# Supplementary Note: Sequential Mutations in a Minibinder Against Spore Cortex-Lytic Protein

The target is the spore cortex-lytic protein from Bacillota, possibly a single domain of it.

Target sequence: MDAQGTVVVRLSTSSARIPLQGATVTITKRLPGSKTQLLAVRVTNFDGLTDPVAIETPPMAESRSYQNTSVPYAVIDIRAEHSGFDRVIVQNAQVFPDTETRQELSLIPTPELPSSFDRTETFVVPPQNLS

Starting minibinder sequence: PIYKLKNFDFNNILEDVKRFLEEELGIDYDSLDFLSSRLDGDIIALYFEDEDGNRLTLYVSKDGEVYVLIR

Computed backbone of the complex, before any changes:
């Protein structure tokens, strides 16, 4: 990959949009052979924001090249966690070259139960088809 | 063995860990398969497996301490 874009993740509480400081965000890329590569780990600041993550992408010109089978974007998964909140996963987030992607996520507090279940909310982004 | 890393910049932690693994242990970070993570209070556990099935775990505290466990 010859280019890069950036991702910034913003976390807040679901209904009040109160920024969630100190939440952990992991960014991964799925590889052939059912392998996964960890690309970044971030902690949200007082405004609920991560510092930007540089993601390698195909160049935009490759999306229009004859014989090029690559898509015009990198595909990543974003996982957000904070103590006392349900985990949120965004699958197949797209990152374009020379572009900052802002991913806003709202976390829902985990109900307090004895033997608590680890609950995960997953959002899957459909592939973007460019012709 | 367990290795403790000092003075890591949390915002660049993976680059520092990658450099440590490659320079001090001869481990290619890009060859590791990331299995999962777990948040336990203020500590993040990151679980990896190499091509031979050996496990590597990173324990990352939010105050900048990193431990590398190789099993």
């Amino acid at each position: 990959m010859d280019a890069q874009g950036t991702v910034v993740v913003r976390l807040s509480t679901s209904s009040a949009r109160i920024p969630l400081q100190g939440a952990t965000v992991t960014i991964t890329k799925r590889l052939p052979g059912s392998k996964t590569q960890l690309l970044a780990v971030r902690v949200t600041n007082f405004d609920g924001l991560t510092d930007p993550v540089a993601i390698e992408t195909p160049p935009m010109a490759e999306s229009r090249s004859y014989q090029n089978t690559s898509v015009p974007y990198a595909v990543i998964d974003i996982r957000a966690e904070h103590s006392g909140f349900d985990r949120v996963i965004v699958q197949n987030a797209q990152v374009f070259p020379d572009t900052e992607t802002r991913q806003e996520l709202s976390l829902i507090p985990t109900p307090e139960l004895p033997s608590s279940f680890d609950r995960t909310e997953t959002f899957v982004v459909p592939p973007q088809n460019l012709s | 063995p367990i290795y403790k890393l000092k003075n890591f910049d949390f915002n660049n932690i993976l680059e520092d860990v990658k450099r440590f693994l490659e320079e001090e242990l001869g481990i290619d970070y890009d060859s590791l398969d990331f299995l999962s993570s777990r948040l336990d209070g203020d500590i993040i556990a990151l679980y990896f497996e190499d091509e031979d099935g050996n496990r590597l775990t990173l324990y990352v505290s939010k105050d900048g301490e990193v431990y590398v466990l190789i099993r």

All structures here are computed, and every change in binding reflects how a structure prediction model rates that variant's interface; nothing has been measured.

## L14V/S37L

The first mutant changes two binder positions in the starting design, which serves as the first baseline. L14, in helix 1, lies against target residues L38, L39 and A40. S37, in strand 2, hydrogen-bonds to target E81. Predicted binding is improved, and L14V/S37L becomes the baseline. V14 keeps all three of its predecessor's contacts, while L37 gives up the bond to E81 and packs on target T26 instead. Binder I13 also gains contact with V41, although L46 and F48 lose theirs with L38. A greasy side chain may suit position 37 better than a small polar one, but the paired mutations cannot be credited separately.

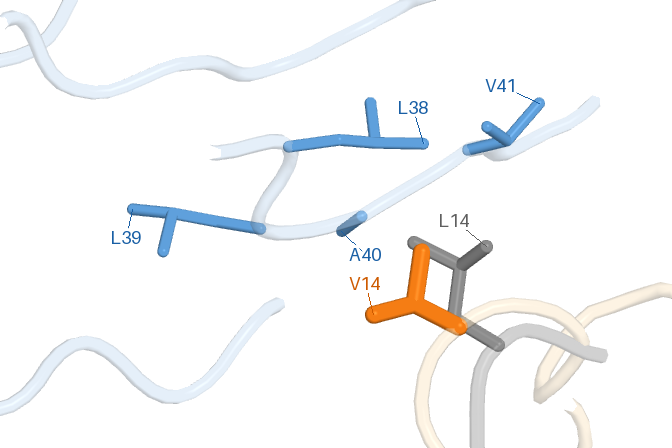
Close-up of L14V with target residues L38, L39, A40 and V41 in blue, the old side chain in gray and the new one in orange. Only one of the repeated predictions is pictured each time, with dashes for its possible hydrogen bonds; the description keeps to bonds found in a majority of the models.

## F34S

F34 sits in strand 2 of the binder. Its ring packs on target T28, T36, Q37 and L38, and its backbone pairs with the backbone of T36. The mutation replaces this large aromatic side chain with a small polar one. The calculation disfavors it, so the baseline stays as it was. S34 keeps the backbone pairing and adds side-chain hydrogen bonds to the backbone of T36 and L38, yet it touches only Q37 and L38 by packing. The likely reason is lost nonpolar surface, which the new hydrogen bonds do not appear to repay.

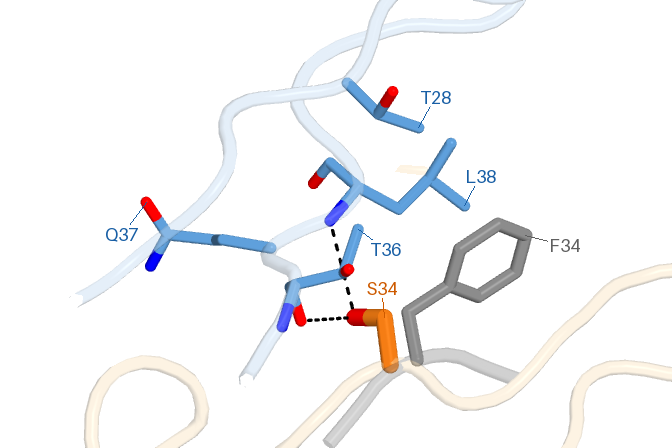
Close-up of F34S with target residues T28, T36, Q37 and L38.

## L39R

L39, also in strand 2, packs on target T24, a residue with a polar hydroxyl group. Arginine is longer, carries a positive charge and can form several hydrogen bonds. This mutation is expected to help, and it is carried forward into the baseline. R39 hydrogen-bonds to T24 and to the backbone of G22, and it packs on both T24 and V43. Nearby, binder L37 now packs on V41. A plausible explanation is that a long polar side chain makes better use of this partly polar stretch of the target than leucine does.

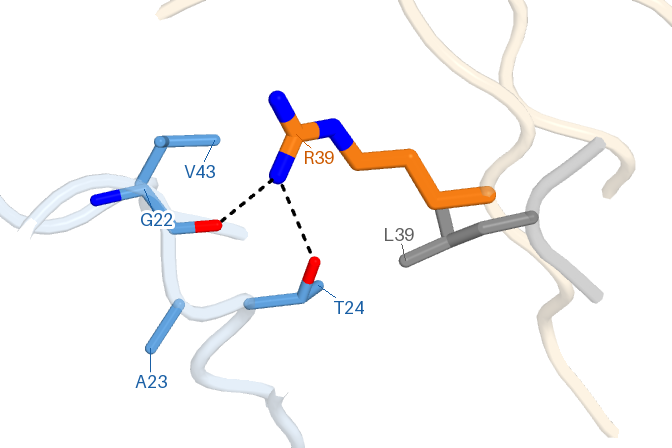
Close-up of L39R with target residues G22, A23, T24 and V43.

## S36D

S36 lies in strand 2 between positions already examined, but has no steady contact with the target. Aspartate introduces a negative charge there. Predicted binding is essentially unchanged, and the baseline keeps S36. The model does place D36 in a salt bridge with target R79, and the backbone of L37 gains a hydrogen bond to the same arginine. The opposite charges are well matched, but the contacts alone do not explain why they bring no clear gain here.

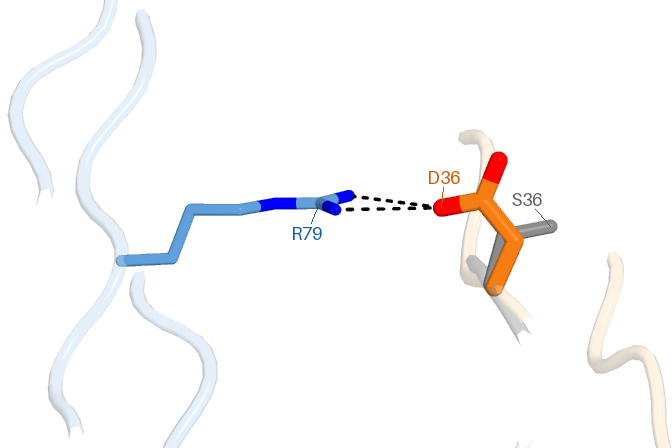
Close-up of S36D with target residue R79.

## L37F

At this stage L37 packs on target V41. Phenylalanine keeps the position nonpolar but makes it bulkier and aromatic. The mutation is expected to hurt, and leucine is retained. F37 actually reaches more of the target, packing on T24, T26 and V41, so a simple tally of contacts points the wrong way. Its greater bulk may fit less comfortably in this strand, though the listed contacts do not show where any strain would arise.

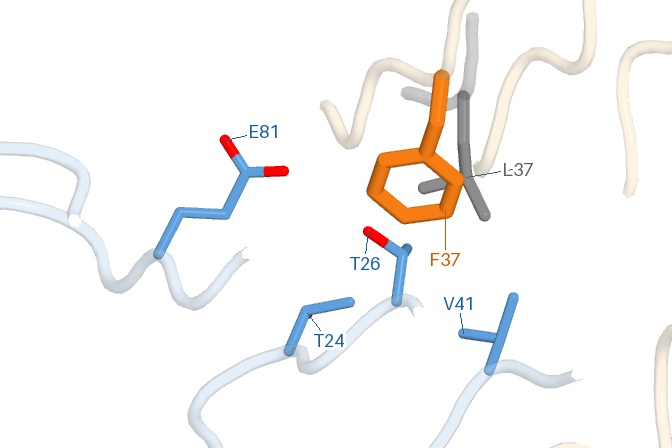
Close-up of L37F with target residues T24, T26, V41 and E81.

## N11E

N11 is in the loop before helix 1. It packs on target R42, its backbone hydrogen-bonds to that residue, and its side chain hydrogen-bonds to D51. Glutamate brings a negative charge between a basic and an acidic target residue. The calculation sees no real difference, and N11 stays in the baseline. E11 keeps the backbone bond and forms a salt bridge with R42, but its charge also lies close to that of D51. Attraction to one and repulsion from the other may roughly cancel.

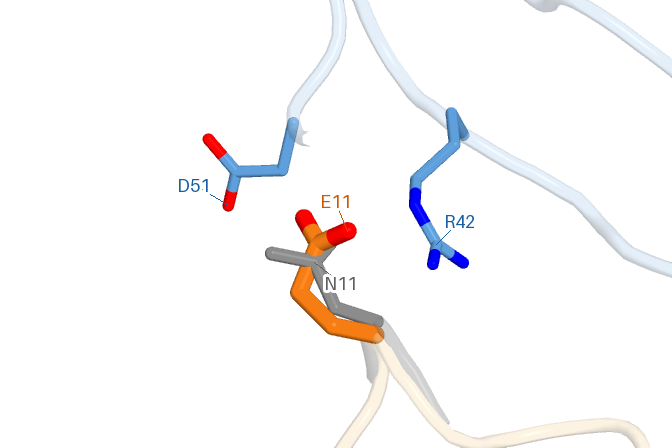
Close-up of N11E with target residues R42 and D51.

## D30N

D30, in the loop leading into strand 2, hydrogen-bonds to target Q37. Asparagine is nearly the same size but has no charge. Predicted binding holds level, so the baseline is not altered. N30 also hydrogen-bonds to Q37, and binder L46 picks up a contact with L38. Since glutamine is neutral, it can bond with either side chain, and the charge of aspartate probably matters little to this contact.

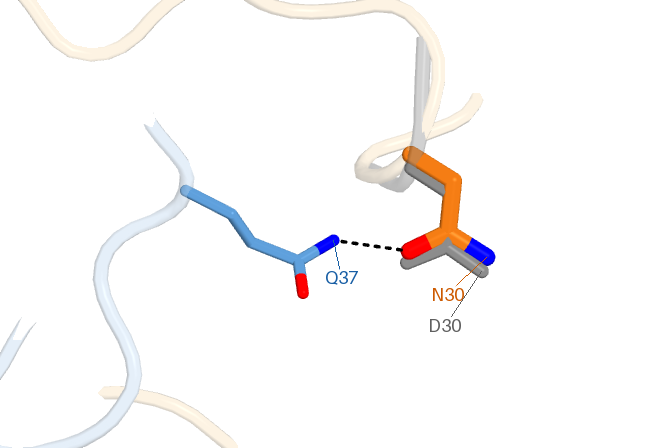
Close-up of D30N with target residue Q37.

## S31V

Next to D30 in the same loop, S31 comes only marginally within reach of target K35. Valine swaps its hydroxyl group for a branched, nonpolar side chain. The mutant rates about the same as the baseline, which remains in place. V31 makes no steady contact with the target, so little is lost and nothing is gained. This position appears to lie at the margin of the interface.

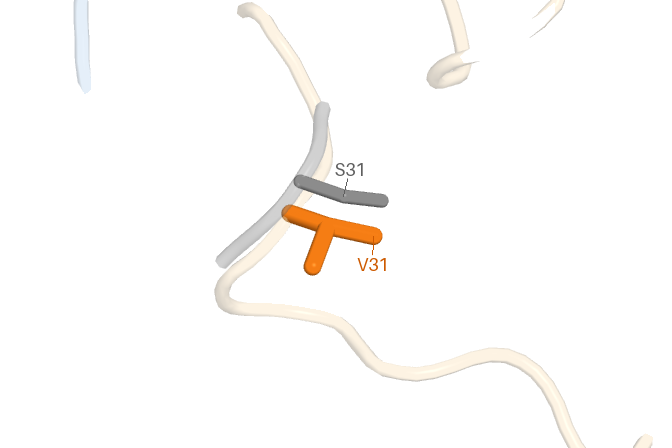
Close-up of S31V, with no target residue close enough to be drawn.

## D30S

Here D30 and its hydrogen bond to target Q37 are tested against serine, which is shorter and uncharged. No meaningful change is predicted, and D30 is kept. S30 has only slight contact with Q37, and the hydrogen bond is gone. That bond therefore seems to contribute little to the model's view of the interface, perhaps because it is a single polar contact to a neutral residue.

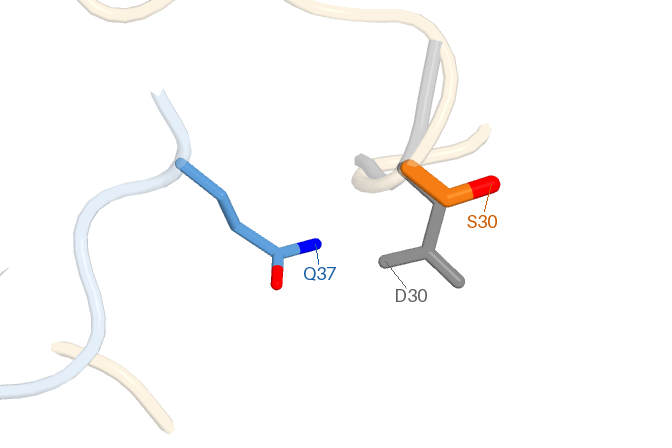
Close-up of D30S with target residue Q37.

## F20L

F20 is in helix 1 and has no steady contact with the target. Leucine is also nonpolar, but smaller and not aromatic. The calculation favors this mutation, and L20 joins the baseline. The new residue does not touch the target either. Elsewhere, the side chain of N11 gains a hydrogen bond to the backbone of V43, while R39 no longer packs on V43. Any benefit must be indirect, and these contacts do not establish how it arises.

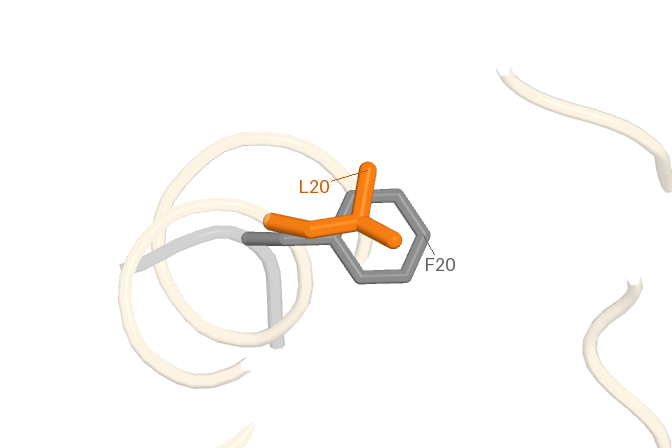
Close-up of F20L, with no target residue close enough to be drawn.

## N11G/V14L

Two binder positions change together. N11 packs on target R42, with a backbone hydrogen bond to R42 and a side-chain bond to the backbone of V43. V14 packs on L38, L39 and A40; its mutation restores the leucine of the starting design. Predicted binding is unchanged, and the baseline retains N11 and V14. G11 has no side chain beyond hydrogen but pairs through its backbone with V43. L14 makes the same three contacts as valine, and neighboring N12 now packs on and hydrogen-bonds to R42. These replacement contacts may offset the loss of the asparagine side chain, although D9 also comes near the like charge of D51.

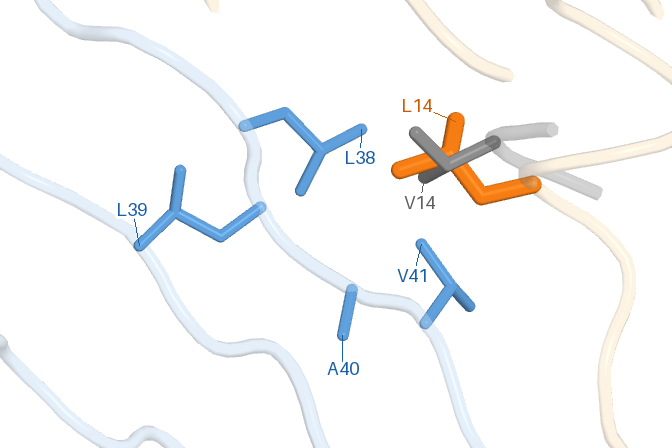
Close-up of V14L with target residues L38, L39, A40 and V41.

## L46I

L46, in strand 3, has only a glancing contact with target L38. Isoleucine has the same size and greasiness, with its branch closer to the backbone. The two versions are predicted to bind about equally, and L46 remains. I46 grazes L38 in the same way. Around it, F10 gains packing on V41 and R42 and R39 regains V43, while N11 loses its bond to the backbone of V43. So similar a side chain at a lightly used position would be expected to have little effect.

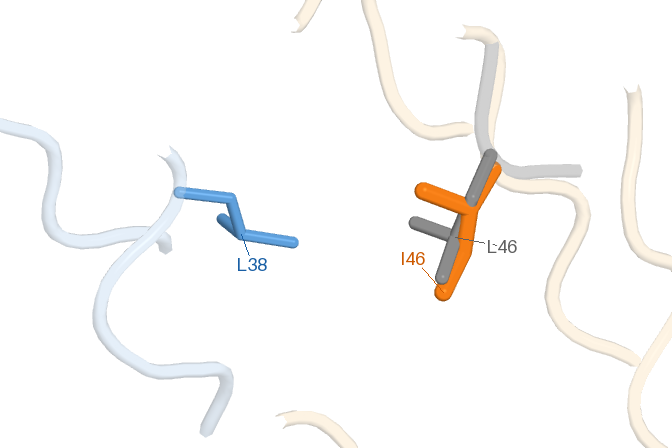
Close-up of L46I with target residue L38.

## D30N on the F20L baseline

The change from D30 to asparagine is now made in the baseline containing L20. As before, D30 hydrogen-bonds to target Q37. Predicted binding again stays where it was, and D30 is retained. N30 keeps the bond to Q37. The agreement between the two backgrounds supports the inference that a negative charge is not needed opposite this neutral glutamine.

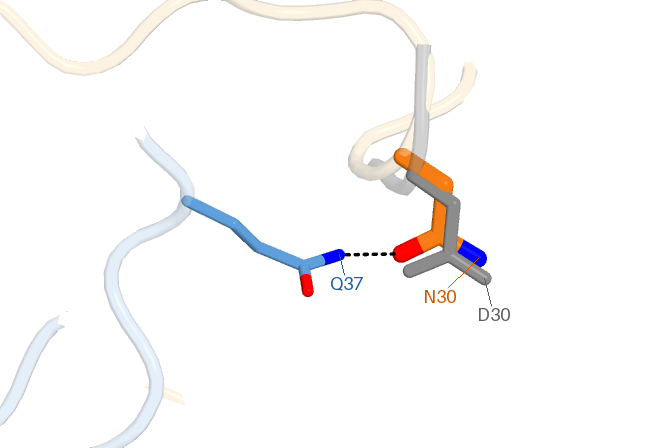
Close-up of D30N with target residue Q37.

## L37E

L37 packs on target V41 from strand 2. Glutamate would put a flexible, negatively charged side chain in place of this nonpolar one. The mutation is expected to hurt badly, and the baseline keeps L37. The model no longer settles on a trustworthy arrangement of the two proteins, so no contacts can be assigned to E37. A likely cause is that a charged group is poorly suited to a place where leucine meets valine.

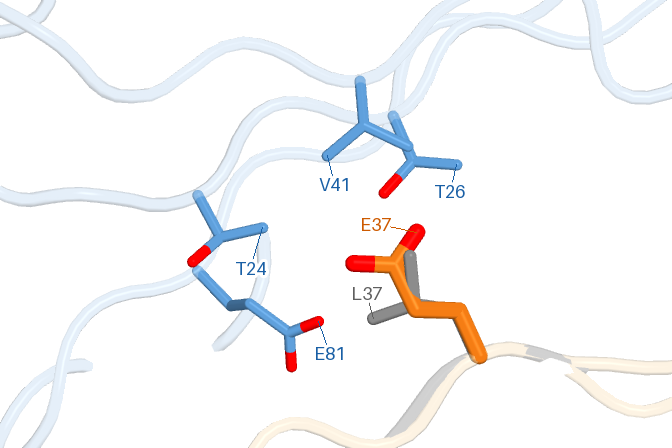
Close-up of L37E, laid onto the earlier design's pose, with target residues T24, T26, V41 and E81.

## V14P/E15S

Both mutations fall in helix 1. V14 packs on target L38, L39 and A40, whereas E15 has no steady contact with the target. Proline and serine replace them. Predicted binding is reduced, and neither mutation is carried forward. P14 touches only L39, S15 still makes no steady contact, and N11 loses its hydrogen bond to the backbone of V43. Proline commonly disturbs helices, which may explain the shrunken contact, but the two mutations are not tested apart.

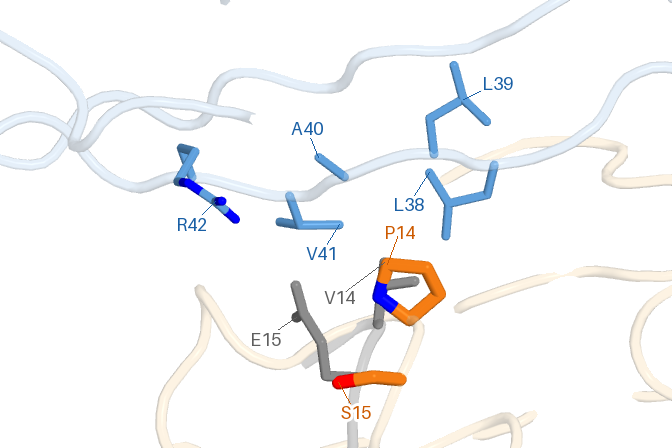
Close-up of V14P/E15S with target residues L38, L39, A40, V41 and R42.

## S31Q/F34L

S31 only skims target K35, while F34 packs on T28, T36 and L38 and pairs with the backbone of T36. Glutamine at 31 is longer and still polar; leucine at 34 is nonpolar but lacks the aromatic ring. The pair is disfavored by the calculation, leaving the baseline unaltered. Q31 makes no steady contact. L34 keeps the backbone pairing and its packing on T36 and L38 but loses T28. The smaller side chain at 34 may leave part of the surface uncovered, though S31Q could also contribute.

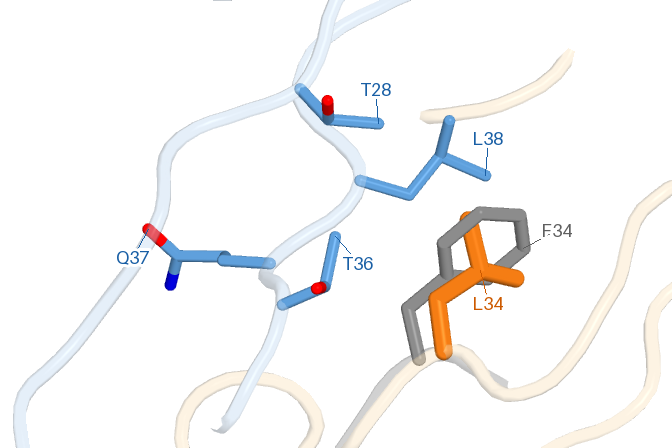
Close-up of F34L with target residues T28, T36, Q37 and L38.

## D30S/F34S

This mutant combines two changes already seen singly in an earlier baseline. D30 hydrogen-bonds to target Q37; F34 packs on T28, T36 and L38 and pairs with the T36 backbone. Serine replaces both. Predicted binding falls, and D30 and F34 stay. S30 has little contact with Q37, while S34 retains the backbone pairing and touches T36 and L38, but not T28. Because D30S alone makes no clear difference and F34S alone is unfavorable, the loss of the aromatic side chain is the likelier cause.

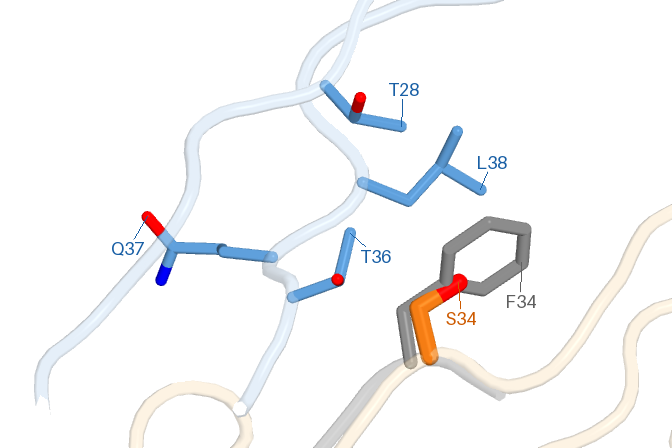
Close-up of F34S with target residues T28, T36, Q37 and L38.

## S36D on the F20L baseline

S36 still lacks a steady target contact when aspartate is introduced into the baseline containing L20. This time the mutation is expected to help, and D36 enters the baseline. The contacts match those in the earlier background: D36 forms a salt bridge with target R79, and the backbone of L37 hydrogen-bonds to R79. Opposite charges offer a sensible reason for a gain, but they do not explain why the two backgrounds differ, so the benefit deserves some caution.

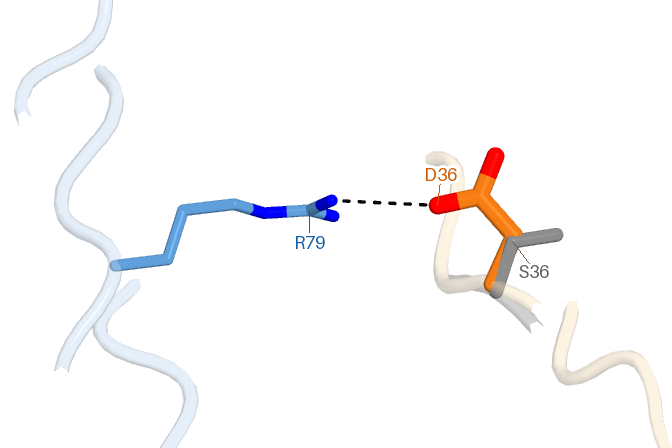
Close-up of S36D with target residue R79.

## D33V

D33, in strand 2, packs on target K35, and its side chain hydrogen-bonds to the backbone of T36. Valine removes both the negative charge and the capacity for that bond. Predicted binding is unchanged, and D33 remains in the baseline. V33 still packs on K35 but loses the bond to T36. The retained packing may compensate for the missing polar contact.

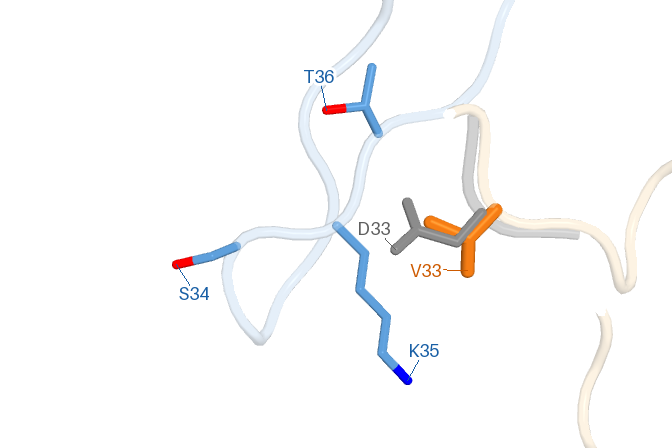
Close-up of D33V with target residues S34, K35 and T36.

## Final design

The best design carries L14V, F20L, S36D, S37L and L39R. Its predicted binding is far better than that of the starting design, and its modelled interface is confident.

Final minibinder sequence: PIYKLKNFDFNNIVEDVKRLLEEELGIDYDSLDFLDLRRDGDIIALYFEDEDGNRLTLYVSKDGEVYVLIR

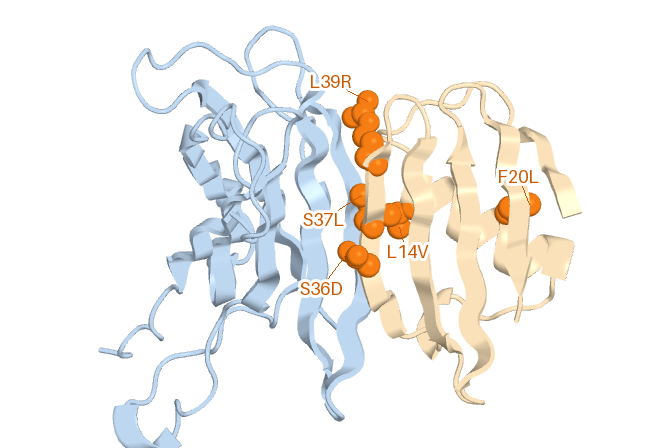
The whole final complex, with the target in pale blue, the binder in pale orange and the side chains that differ from the start as orange spheres.

## What this target wants from a binder

The predictions favor a binder whose second strand covers the target's strands with alternating kinds of chemistry. Position 34 wants a large aromatic side chain against T28, T36 and L38: serine is unfavorable in both tests, and leucine is unfavorable when paired with S31Q. Position 37 favors leucine near V41. Phenylalanine is worse despite broader contact, and glutamate is the change to avoid most. Position 39 favors arginine, which can hydrogen-bond to T24 and the backbone of G22. Aspartate at 36 suits R79, although its benefit appears in only one of two backgrounds.

In helix 1, position 14 calls for a modest nonpolar side chain against L38, L39 and A40. Valine and leucine look interchangeable, with the caveat that they are never compared alone, and proline is best avoided there. Leucine at 20 is favored without touching the target, a reminder that residues away from the interface can matter.

Positions 11, 30, 31, 33 and 46 tolerate the single substitutions tried, so the polar contacts at 11, 30 and 33 appear helpful at most, not essential. For this target, the predictions favor securing the nonpolar contacts at 14, 34 and 37 first, then matching charge and hydrogen bonding at 36 and 39.